Interviewer: The target is a helix-hairpin-helix domain-containing protein from Microvirga aerilata, possibly one domain of it: MTGTVTPQASLADAKPLAAAETSLVDLNTASFAQLNSLKGAGALGRAIIKGRPYASVDDLMRKKVLRRTAFEKIKDQVTVR
The binder is an antibody Fv, with heavy chain HC and light chain LC, and it starts as: VH: EVQLQESGAELMKPGASVKISCKATGYTFTDYSMEWIKQRPGHSLEWIGEIDTDSGKAYYNEKVKGKVTFTADASSNTAYMQLSSLTSEDSAVYYCARLHGLDYYWGQGTTLTVSS VL: DIELTQSPATLSVTPGDSVSLSCRASQSVGSYLHWYQQKSHESPRLLIKYASTLESGIPSRFSGSGSGTDFTLSINSVETEDFGVYFCQQLLSEVYTFGGGTKLDIK

This is the structural model for those sequences.
């Protein structure tokens, strides 16, 4: 299910596209609060900030900032830029 | 249902150490960090820090560095907070809490009394 | 640390009154502010998240407003079960901080 829907299926279409696809979270510049809002895993903001800077999303694993389970849950929500 | 069950009340003398436990049930323990929060009588809540229950990495409020140590045991779904060199300033209720995700959960609190 | 100043410290009311509780942050926290209720001898209960989103299971007489530095928790027609202490919490910064609390007492 594409998150919470207020009244109908066409709403799910608009909401996920507008929110999810245009707002990837930058690992190097996102605020603590934004990093803690990543879906599917616990509060990761402190771990991610402590591991800065990142050259790539894969650096989360290479630098042992996250374990694989957390990484797999959030890897598609983040970017490096 | 999610439950955070803390260990029982403690009466301690100054200078001692104590270890408070927080057993989690009803969710995957390693998916969420565990927060620790202090409340002295008549005072507000004070964030002590958190532990990443998956990696075991702990993050502390600067005000409590050297006072507290967090650990977690994934095999027993239990987080721990150890307080050392106890003084009367450590007398408080201590909560464990899961403060992330759709729902927030708090332990029932562990009352620590430090008196000579 | 971001300081949160709550006012008033104590508010004495009669059931049925409507009240507003203030939380002011020392610097902008955007909408990253939660409100909790704590009754005597109980752990805190989340009421409002992200300044204005009512938590599931919380009566609709509770509402939150504000952004940046000034936040308000409103209780329409206070009921006897609402007496207790109310705290705001910011979650913008890595060091979570709470306000000093407002005690809501029966008059």
């Amino acid at each position: 299910m594409t998150g919470t829907v207020t009244p109908q299926a066409s709403l799910a279409d608009a909401k996920p596209l507008a929110a999810a696809e245009t707002s990837l979270v930058d690992l190097n510049t996102a605020s603590f609060a934004q990093l803690n809002s990543l879906k599917g895993a616990g509060a990761l903001g402190r771990a991610i900030i402590k591991g800065r800077p990142y050259a790539s999303v894969d650096d989360l694993m290479r630098k042992k900032v996250l374990r694989r389970t957390a990484f797999e849950k959030i890897k598609d929500q983040v970017t490096v830029r | 249902e999610v439950q955070l069950q803390e260990s029982g009340a403690e009466l301690m003398k100054p200078g001692a150490s104590v270890k408070i436990s927080c057993k989690a049930t009803g969710y995957t323990f390693t998916d969420y960090s565990m927060e620790w929060i202090k409340q002295r009588p008549g005072h507000s809540l004070e964030w002590i820090g958190e532990i990443d229950t998956d990696s075991g990495k702990a993050y502390y409020n600067e005000k409590v560095k050297g006072k507290v140590t967090f650990t977690a045991d994934a095999s027993s779904n239990t987080a721990y907070m150890q307080l050392s060199s106890l003084t009367s300033e450590d007398s408080a209720v201590y909560y464990c809490a899961r403060l992330h995700g759709l729902d927030y959960y708090w332990g029932q609190g562990t009352t620590l009394t430090v008196s000579s | 640390d971001i300081e949160l100043t709550q006012s008033p410290a104590t508010l004495s009311v009669t059931p049925g009154d409507s009240v507003s509780l203030s939380c002011r942050a020392s610097q902008s926290v955007g909408s990253y502010l939660h409100w909790y209720q704590q009754k005597s001898h109980e752990s805190p209960r989340l009421l409002i998240k992200y300044a204005s989103t009512l938590e599931s299971g919380i009566p609709s007489r509770f509402s939150g407003s504000g952004s940046g530095t000034d936040f308000t928790l409103s209780i329409n027609s206070v009921e006897t079960e609402d007496f207790g202490v109310y705290f705001c919490q910011q979650l913008l910064s890595e060091v979570y901080t709470f306000g000093g609390g407002t005690k809501l007492d029966i008059k």
Where do they meet?

Designer: On a patch of helices and loops running from target Phe32 to Lys50 and from Lys64 to Lys73. It mixes small residues (Ala33, Gly42, Ala43) with positive ones (Arg46, Arg67, Lys73). In the starting model, HC Asp31 forms a salt bridge with target Lys73, HC Glu50 with Arg46, and HC Asp54 with Arg67. LC Tyr32 covers Ala33, while LC Tyr96 rests on Phe32 and hydrogen-bonds Asn36. Binder numbers simply count along each chain. Structures and outcomes here are computed, not measured, so every binding effect is a forecast.

Interviewer: Take HC Y59F + LC E94R. How does that mutant fare?

Designer: It is predicted to destabilize the complex badly, so the working design stays as it was. HC Tyr59 lies against target Arg46; LC Glu94 touches Phe32, and its backbone hydrogen-bonds Arg46. The mutant has no dependable modelled placement, so there are no new contacts to read. Adding a positive arginine near Arg46 may cause repulsion, but the two mutations aren't separated.

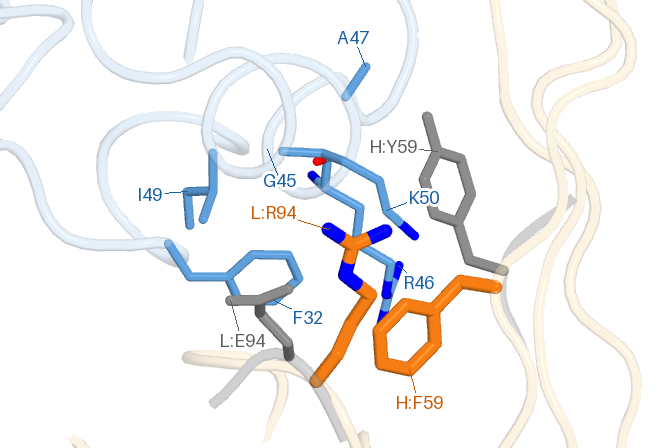
HC Y59F and LC E94R on the earlier pose, with old side chains gray, new ones orange, and target residues including Phe32, Arg46 and Lys50 blue. The close-ups each come from a single predicted structure, whose polar contacts are dashed; the discussion ignores those that don't recur across predictions.

Interviewer: And HC D54S + Y59V?

Designer: The modelled interface deteriorates greatly, and the mutant is dropped. HC Asp54 pairs with target Arg67 and also hydrogen-bonds Thr69; HC Tyr59 covers Arg46. Again the model settles on no reliable pose. Valine offers much less surface than tyrosine, which may hurt at position 59, though the serine could share the blame.

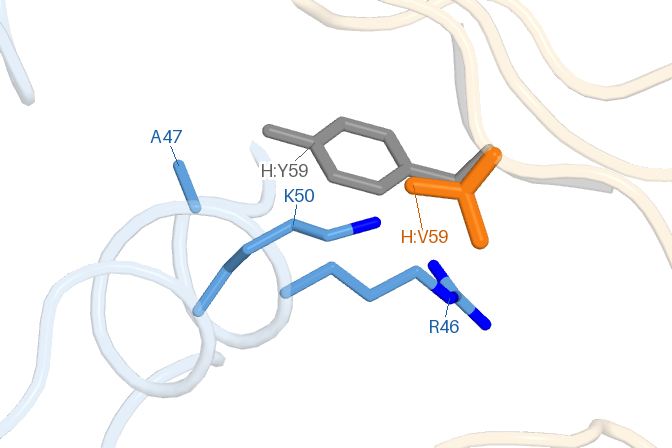
HC Y59V on the earlier pose, beside target Arg46, Ala47 and Lys50.

Interviewer: What about HC S33K + LC E94N?

Designer: This one is also predicted to destabilize the complex by a wide margin, leaving the working design unchanged. HC Ser33 uses its side chain to hydrogen-bond the backbone of target Ala43. LC Glu94 has the Phe32 and Arg46 contacts already described. No trustworthy pose shows what replaces them. Lysine is larger than serine and charged, so it may fit poorly beside Ala43, but asparagine's part is unknown.

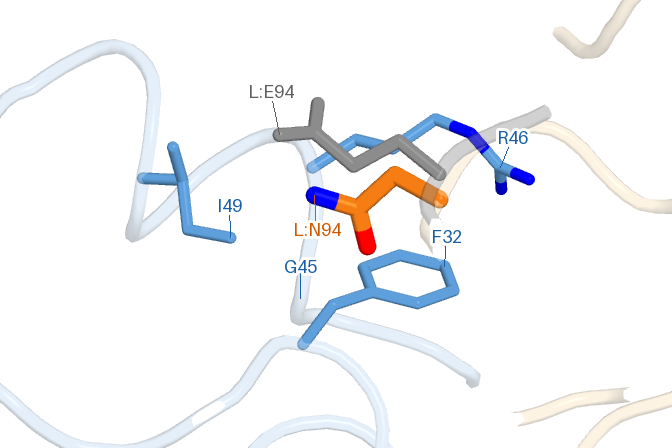
LC E94N on the earlier pose, with target Phe32, Gly45, Arg46 and Ile49.

Interviewer: Next, HC D31A + LC Y50F.

Designer: A large predicted destabilization, so neither mutation is kept. HC Asp31 has a salt bridge with target Lys73 and a backbone-to-backbone hydrogen bond with Gly42. LC Tyr50 makes only slight contact with Ser37. The mutant's placement is too uncertain to interpret. Alanine removes the negative charge facing Lys73, a plausible cause, but the pair was tested together.

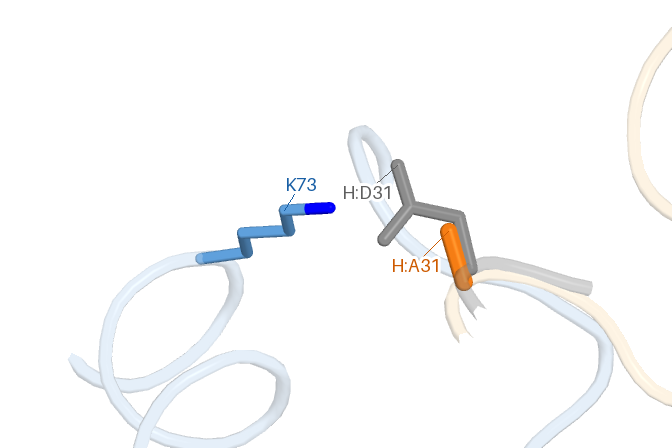
HC D31A on the earlier pose, facing target Lys73.

Interviewer: HC K57Y + G101W puts in two aromatic residues. What happens?

Designer: The mutant is predicted to stabilize the complex, a plain gain, and becomes the working design. Neither original residue has a steady target contact. Now HC Tyr57 lies along target Lys50 and HC Trp101 along Lys39. The pose shifts too: HC Thr30 reaches Arg67, HC Asp31 hydrogen-bonds Thr69, and HC Tyr59's side chain hydrogen-bonds the backbone of Arg46. Aromatic rings can sit well against the long side chains of lysines, which may help, but the share owed to each mutation is unknown.

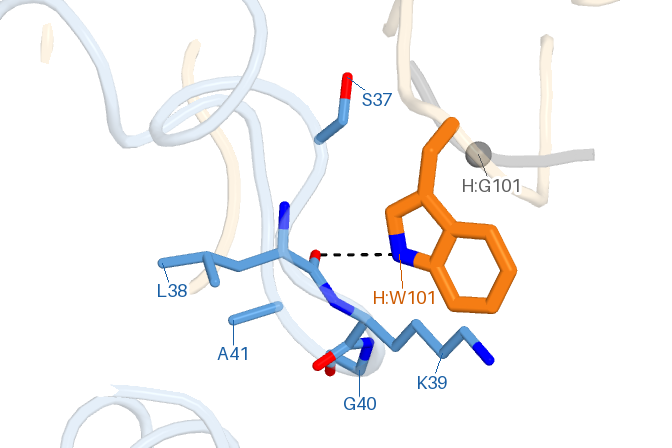
HC G101W near target Ser37, Leu38, Lys39, Gly40 and Ala41.

Interviewer: From there, HC W101L + LC Y32F?

Designer: The modelled interface deteriorates severely, so the working design keeps both originals. HC Trp101 covers target Lys39, and LC Tyr32 covers Ala33. With no confident placement, their replacements can't be judged contact by contact. Leucine is smaller and lacks the aromatic ring, while phenylalanine loses only a hydroxyl; either could matter.

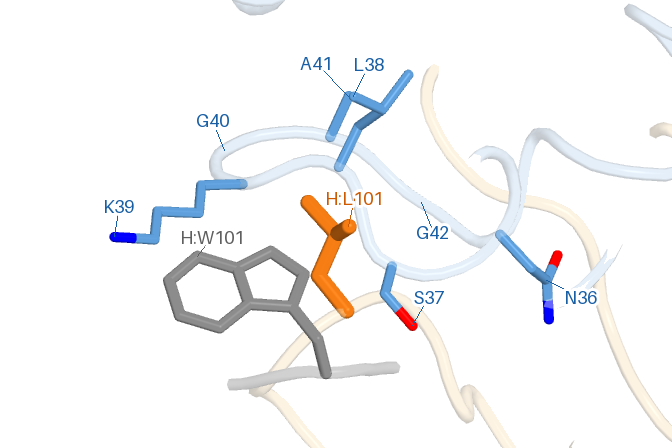
HC W101L on the earlier pose, with target residues from Asn36 to Gly42.

Interviewer: HC L102H + LC L92A?

Designer: The complex is predicted to be plainly more stable, and both mutations carry forward. The contacts don't explain it. HC position 102 has no steady target contact before or after, and LC position 92 only grazes target Phe32 and Ala33 either way. The model even loses HC Tyr59's hydrogen bond to the Arg46 backbone and HC His100's contact with Ala41.

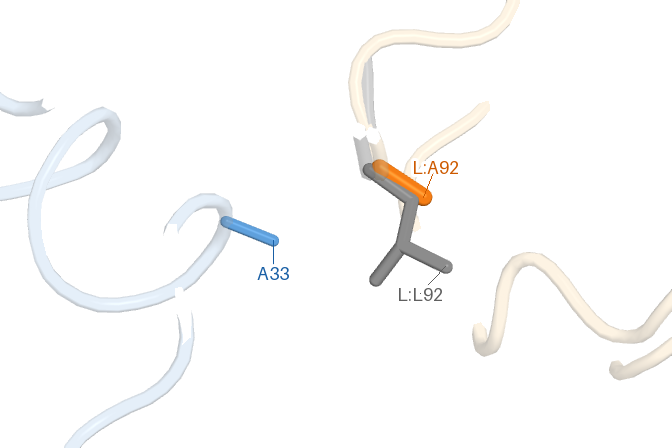
LC L92A beside target Ala33, with the old binder laid onto the new pose.

Interviewer: Now HC Y57Q + LC Y96L.

Designer: That is predicted to destabilize the complex strongly, and the working design stands. HC Tyr57 rests on target Lys50. LC Tyr96 covers Phe32 and Arg46 and hydrogen-bonds Asn36. No reliable pose emerges for the mutant. Both mutations remove an aromatic ring, and leucine also cannot make the side-chain hydrogen bond to Asn36. Which loss dominates is unresolved.

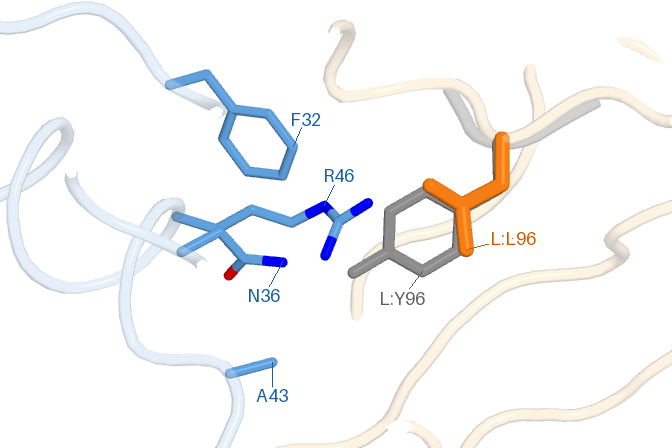
LC Y96L with target Phe32, Asn36, Ala43 and Arg46.

Interviewer: HC L99D is a single mutation. Does it help?

Designer: No, the modelled interface deteriorates, though less drastically, and leucine stays. HC Leu99 sits against target Ala43; Asp99 only brushes Gly42 and Ala43. The pose moves, so HC Trp101 leaves Lys39 for Ala33 and Asn36, and HC Asp31 loses its hydrogen bond to Thr69. HC Tyr59 gains one to the backbone of Ala47. A charged side chain is probably a poor replacement for a greasy one beside Ala43.

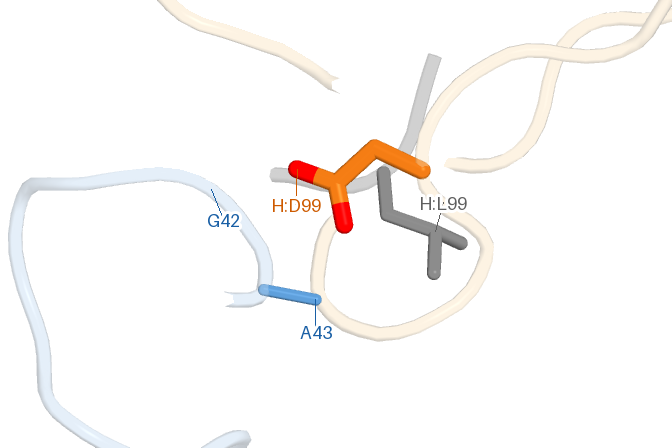
HC L99D at target Gly42 and Ala43.

Interviewer: HC D54N, also alone?

Designer: The mutant is predicted to stabilize the complex, a plain improvement, so Asn54 joins the working design. Asp54 has a salt bridge with target Arg67. Asn54 gives that up but stays against Arg67, and its side chain now hydrogen-bonds the backbones of Lys64 and Val65. The neutral amide may suit this stretch of exposed backbone better than a charge does.

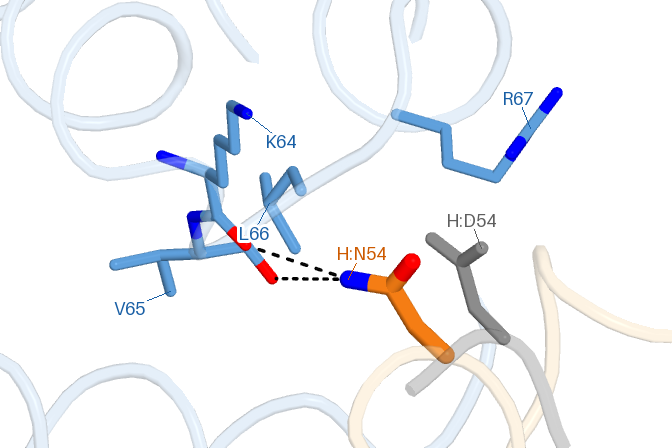
HC D54N with target Lys64, Val65, Leu66 and Arg67.

Interviewer: Does HC L99D behave differently in this new background?

Designer: It is again predicted to destabilize the complex, so it is left out. Leu99 now has only light contact with target Gly42 and Ala43, and Asp99 sits against Gly42. Elsewhere, three hydrogen bonds vanish: HC Tyr32 to Lys73, HC Ser33 to the Ala43 backbone, and HC Asn54 to the Val65 backbone. HC Trp101 gains contact with Ala33, Asn36 and Ala43. The cost may lie more in those lost bonds than at position 99 itself.

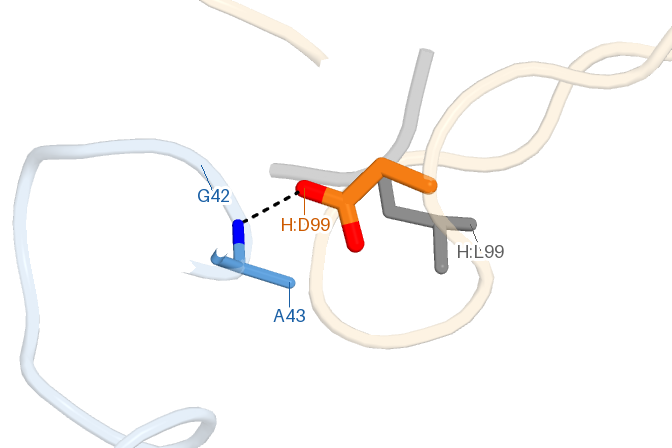
HC L99D in the Asn54 background, with target Gly42 and Ala43.

Interviewer: And HC L99D + LC L91M?

Designer: The modelled interface deteriorates, and the working design is unchanged. Asp99 touches target Gly42 and Ala43 only lightly. LC Leu91 grazes Phe32 and Ala33; Met91 grazes Phe32 alone. The same three hydrogen bonds disappear, and HC Trp101 makes the same new contacts. L99D alone already does this, so methionine shows no clear rescue, and its own effect is not isolated.

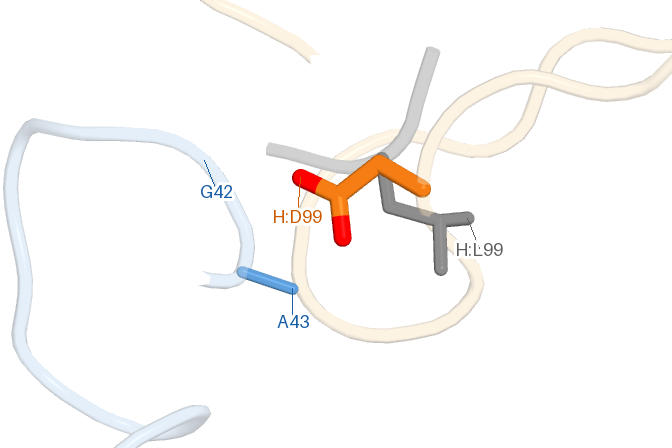
HC L99D from the double mutant, with target Gly42 and Ala43.

Interviewer: What does HC E50F do?

Designer: It is predicted to destabilize the complex heavily, so Glu50 remains. That glutamate lies against target Arg46 and forms a salt bridge with it. Phenylalanine keeps bulk but loses the negative charge, the likeliest reason for the damage. The model offers no dependable pose to show more.

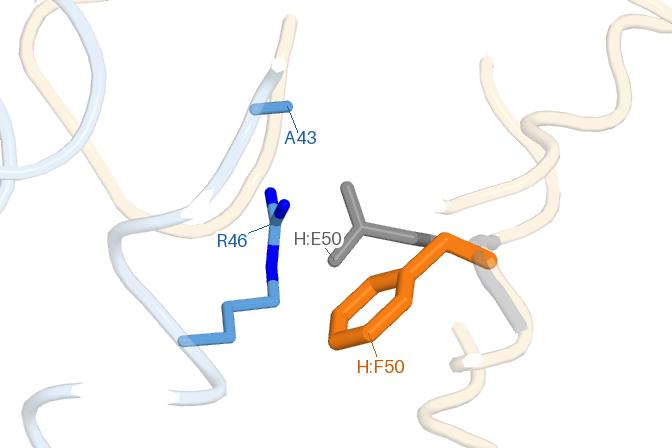
HC E50F on the earlier pose, with target Ala43 and Arg46.

Interviewer: HC W101L + LC E94A?

Designer: The modelled interface deteriorates, and both originals stay. HC Trp101 covers target Lys39 and Gly40, with a backbone-to-backbone hydrogen bond to Ala41; Leu101 keeps only the Lys39 contact. LC Ala94 retains Glu94's contact with Phe32 and its backbone hydrogen bond to Arg46. HC Tyr32 loses its bond to Lys73 and HC Asn54 its bond to the Val65 backbone, despite gains such as a salt bridge from HC Glu35 to Arg46. The smaller leucine is a reasonable suspect, not a proven one.

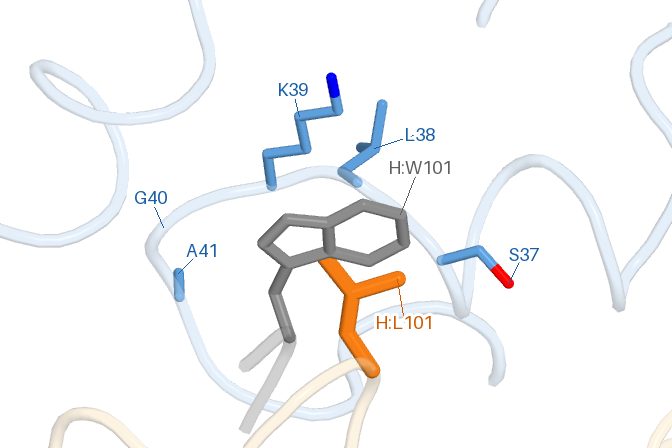
HC W101L near target Ser37, Leu38, Lys39, Gly40 and Ala41.

Interviewer: HC L99F?

Designer: Predicted stability is essentially unchanged, so the working design keeps leucine. Phe99 gains a backbone-to-backbone hydrogen bond with target Ala43, where Leu99 has only light contact. Both side chains are nonpolar, which may be why the swap is tolerated.

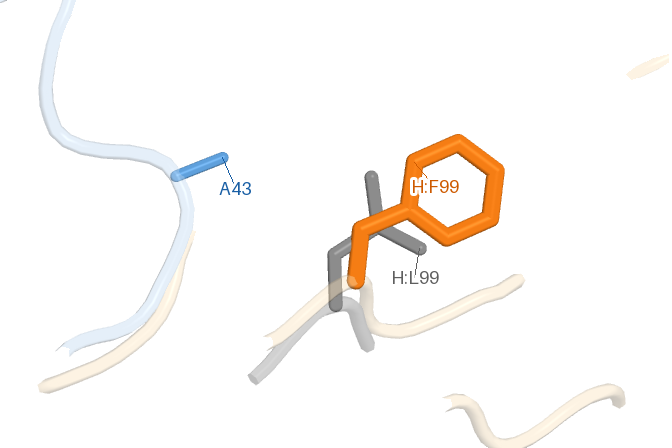
HC L99F beside target Ala43.

Interviewer: And HC N54T + LC S93D?

Designer: The modelled interface holds level, and the mutant is not adopted. HC Thr54 still rests on target Arg67 but loses Asn54's hydrogen bonds to the Lys64 and Val65 backbones. LC position 93 barely meets Phe32 either way. Those bonds may contribute little, or Asp93 may compensate; the pair cannot say.

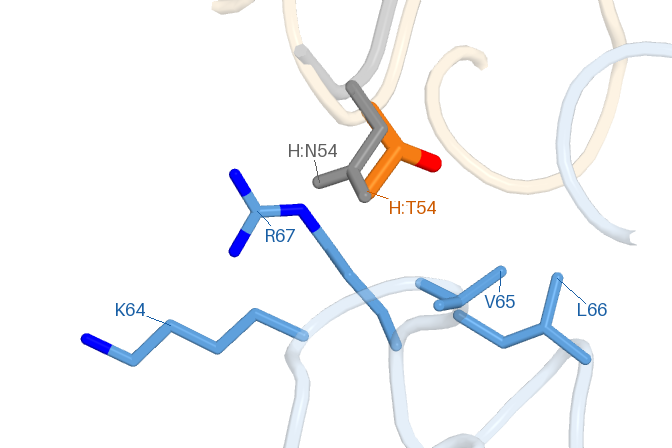
HC N54T with target Lys64, Val65, Leu66 and Arg67.

Interviewer: Which design comes out best overall?

Designer: The one carrying HC K57Y, G101W, L102H and D54N with LC L92A, predicted to be far more stable in complex than the start: VH: EVQLQESGAELMKPGASVKISCKATGYTFTDYSMEWIKQRPGHSLEWIGEIDTNSGYAYYNEKVKGKVTFTADASSNTAYMQLSSLTSEDSAVYYCARLHWHDYYWGQGTTLTVSS VL: DIELTQSPATLSVTPGDSVSLSCRASQSVGSYLHWYQQKSHESPRLLIKYASTLESGIPSRFSGSGSGTDFTLSINSVETEDFGVYFCQQLASEVYTFGGGTKLDIK

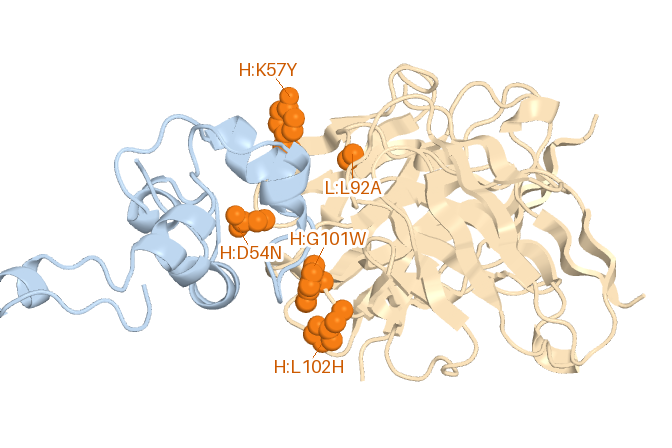
The whole complex, target pale blue and binder pale orange, with side chains that differ from the start as orange spheres.

Interviewer: So what does this target want from a binder?

Designer: The predictions most clearly favor a negative side chain at HC 50, facing target Arg46. At HC 54 they favor asparagine over aspartate; threonine came out level, but only with a second mutation. HC 99 should stay nonpolar: leucine and phenylalanine score alike, while aspartate loses each time.

Other lessons are less certain because mutations came in pairs. Aromatics at HC 57 and 101, over target Lys50 and Lys39, look favorable, as do tyrosines at HC 59 and LC 96, near Arg46 and Phe32. Keeping HC Asp31 near Lys73 and Thr69, and a small polar serine at HC 33 by Ala43, also seems prudent. At LC 94, every replacement tried sits in a losing pair, yet alanine keeps the modelled contacts, so the need for glutamate is unproven. The gain from HC L102H + LC L92A remains unexplained, and is best not turned into a rule.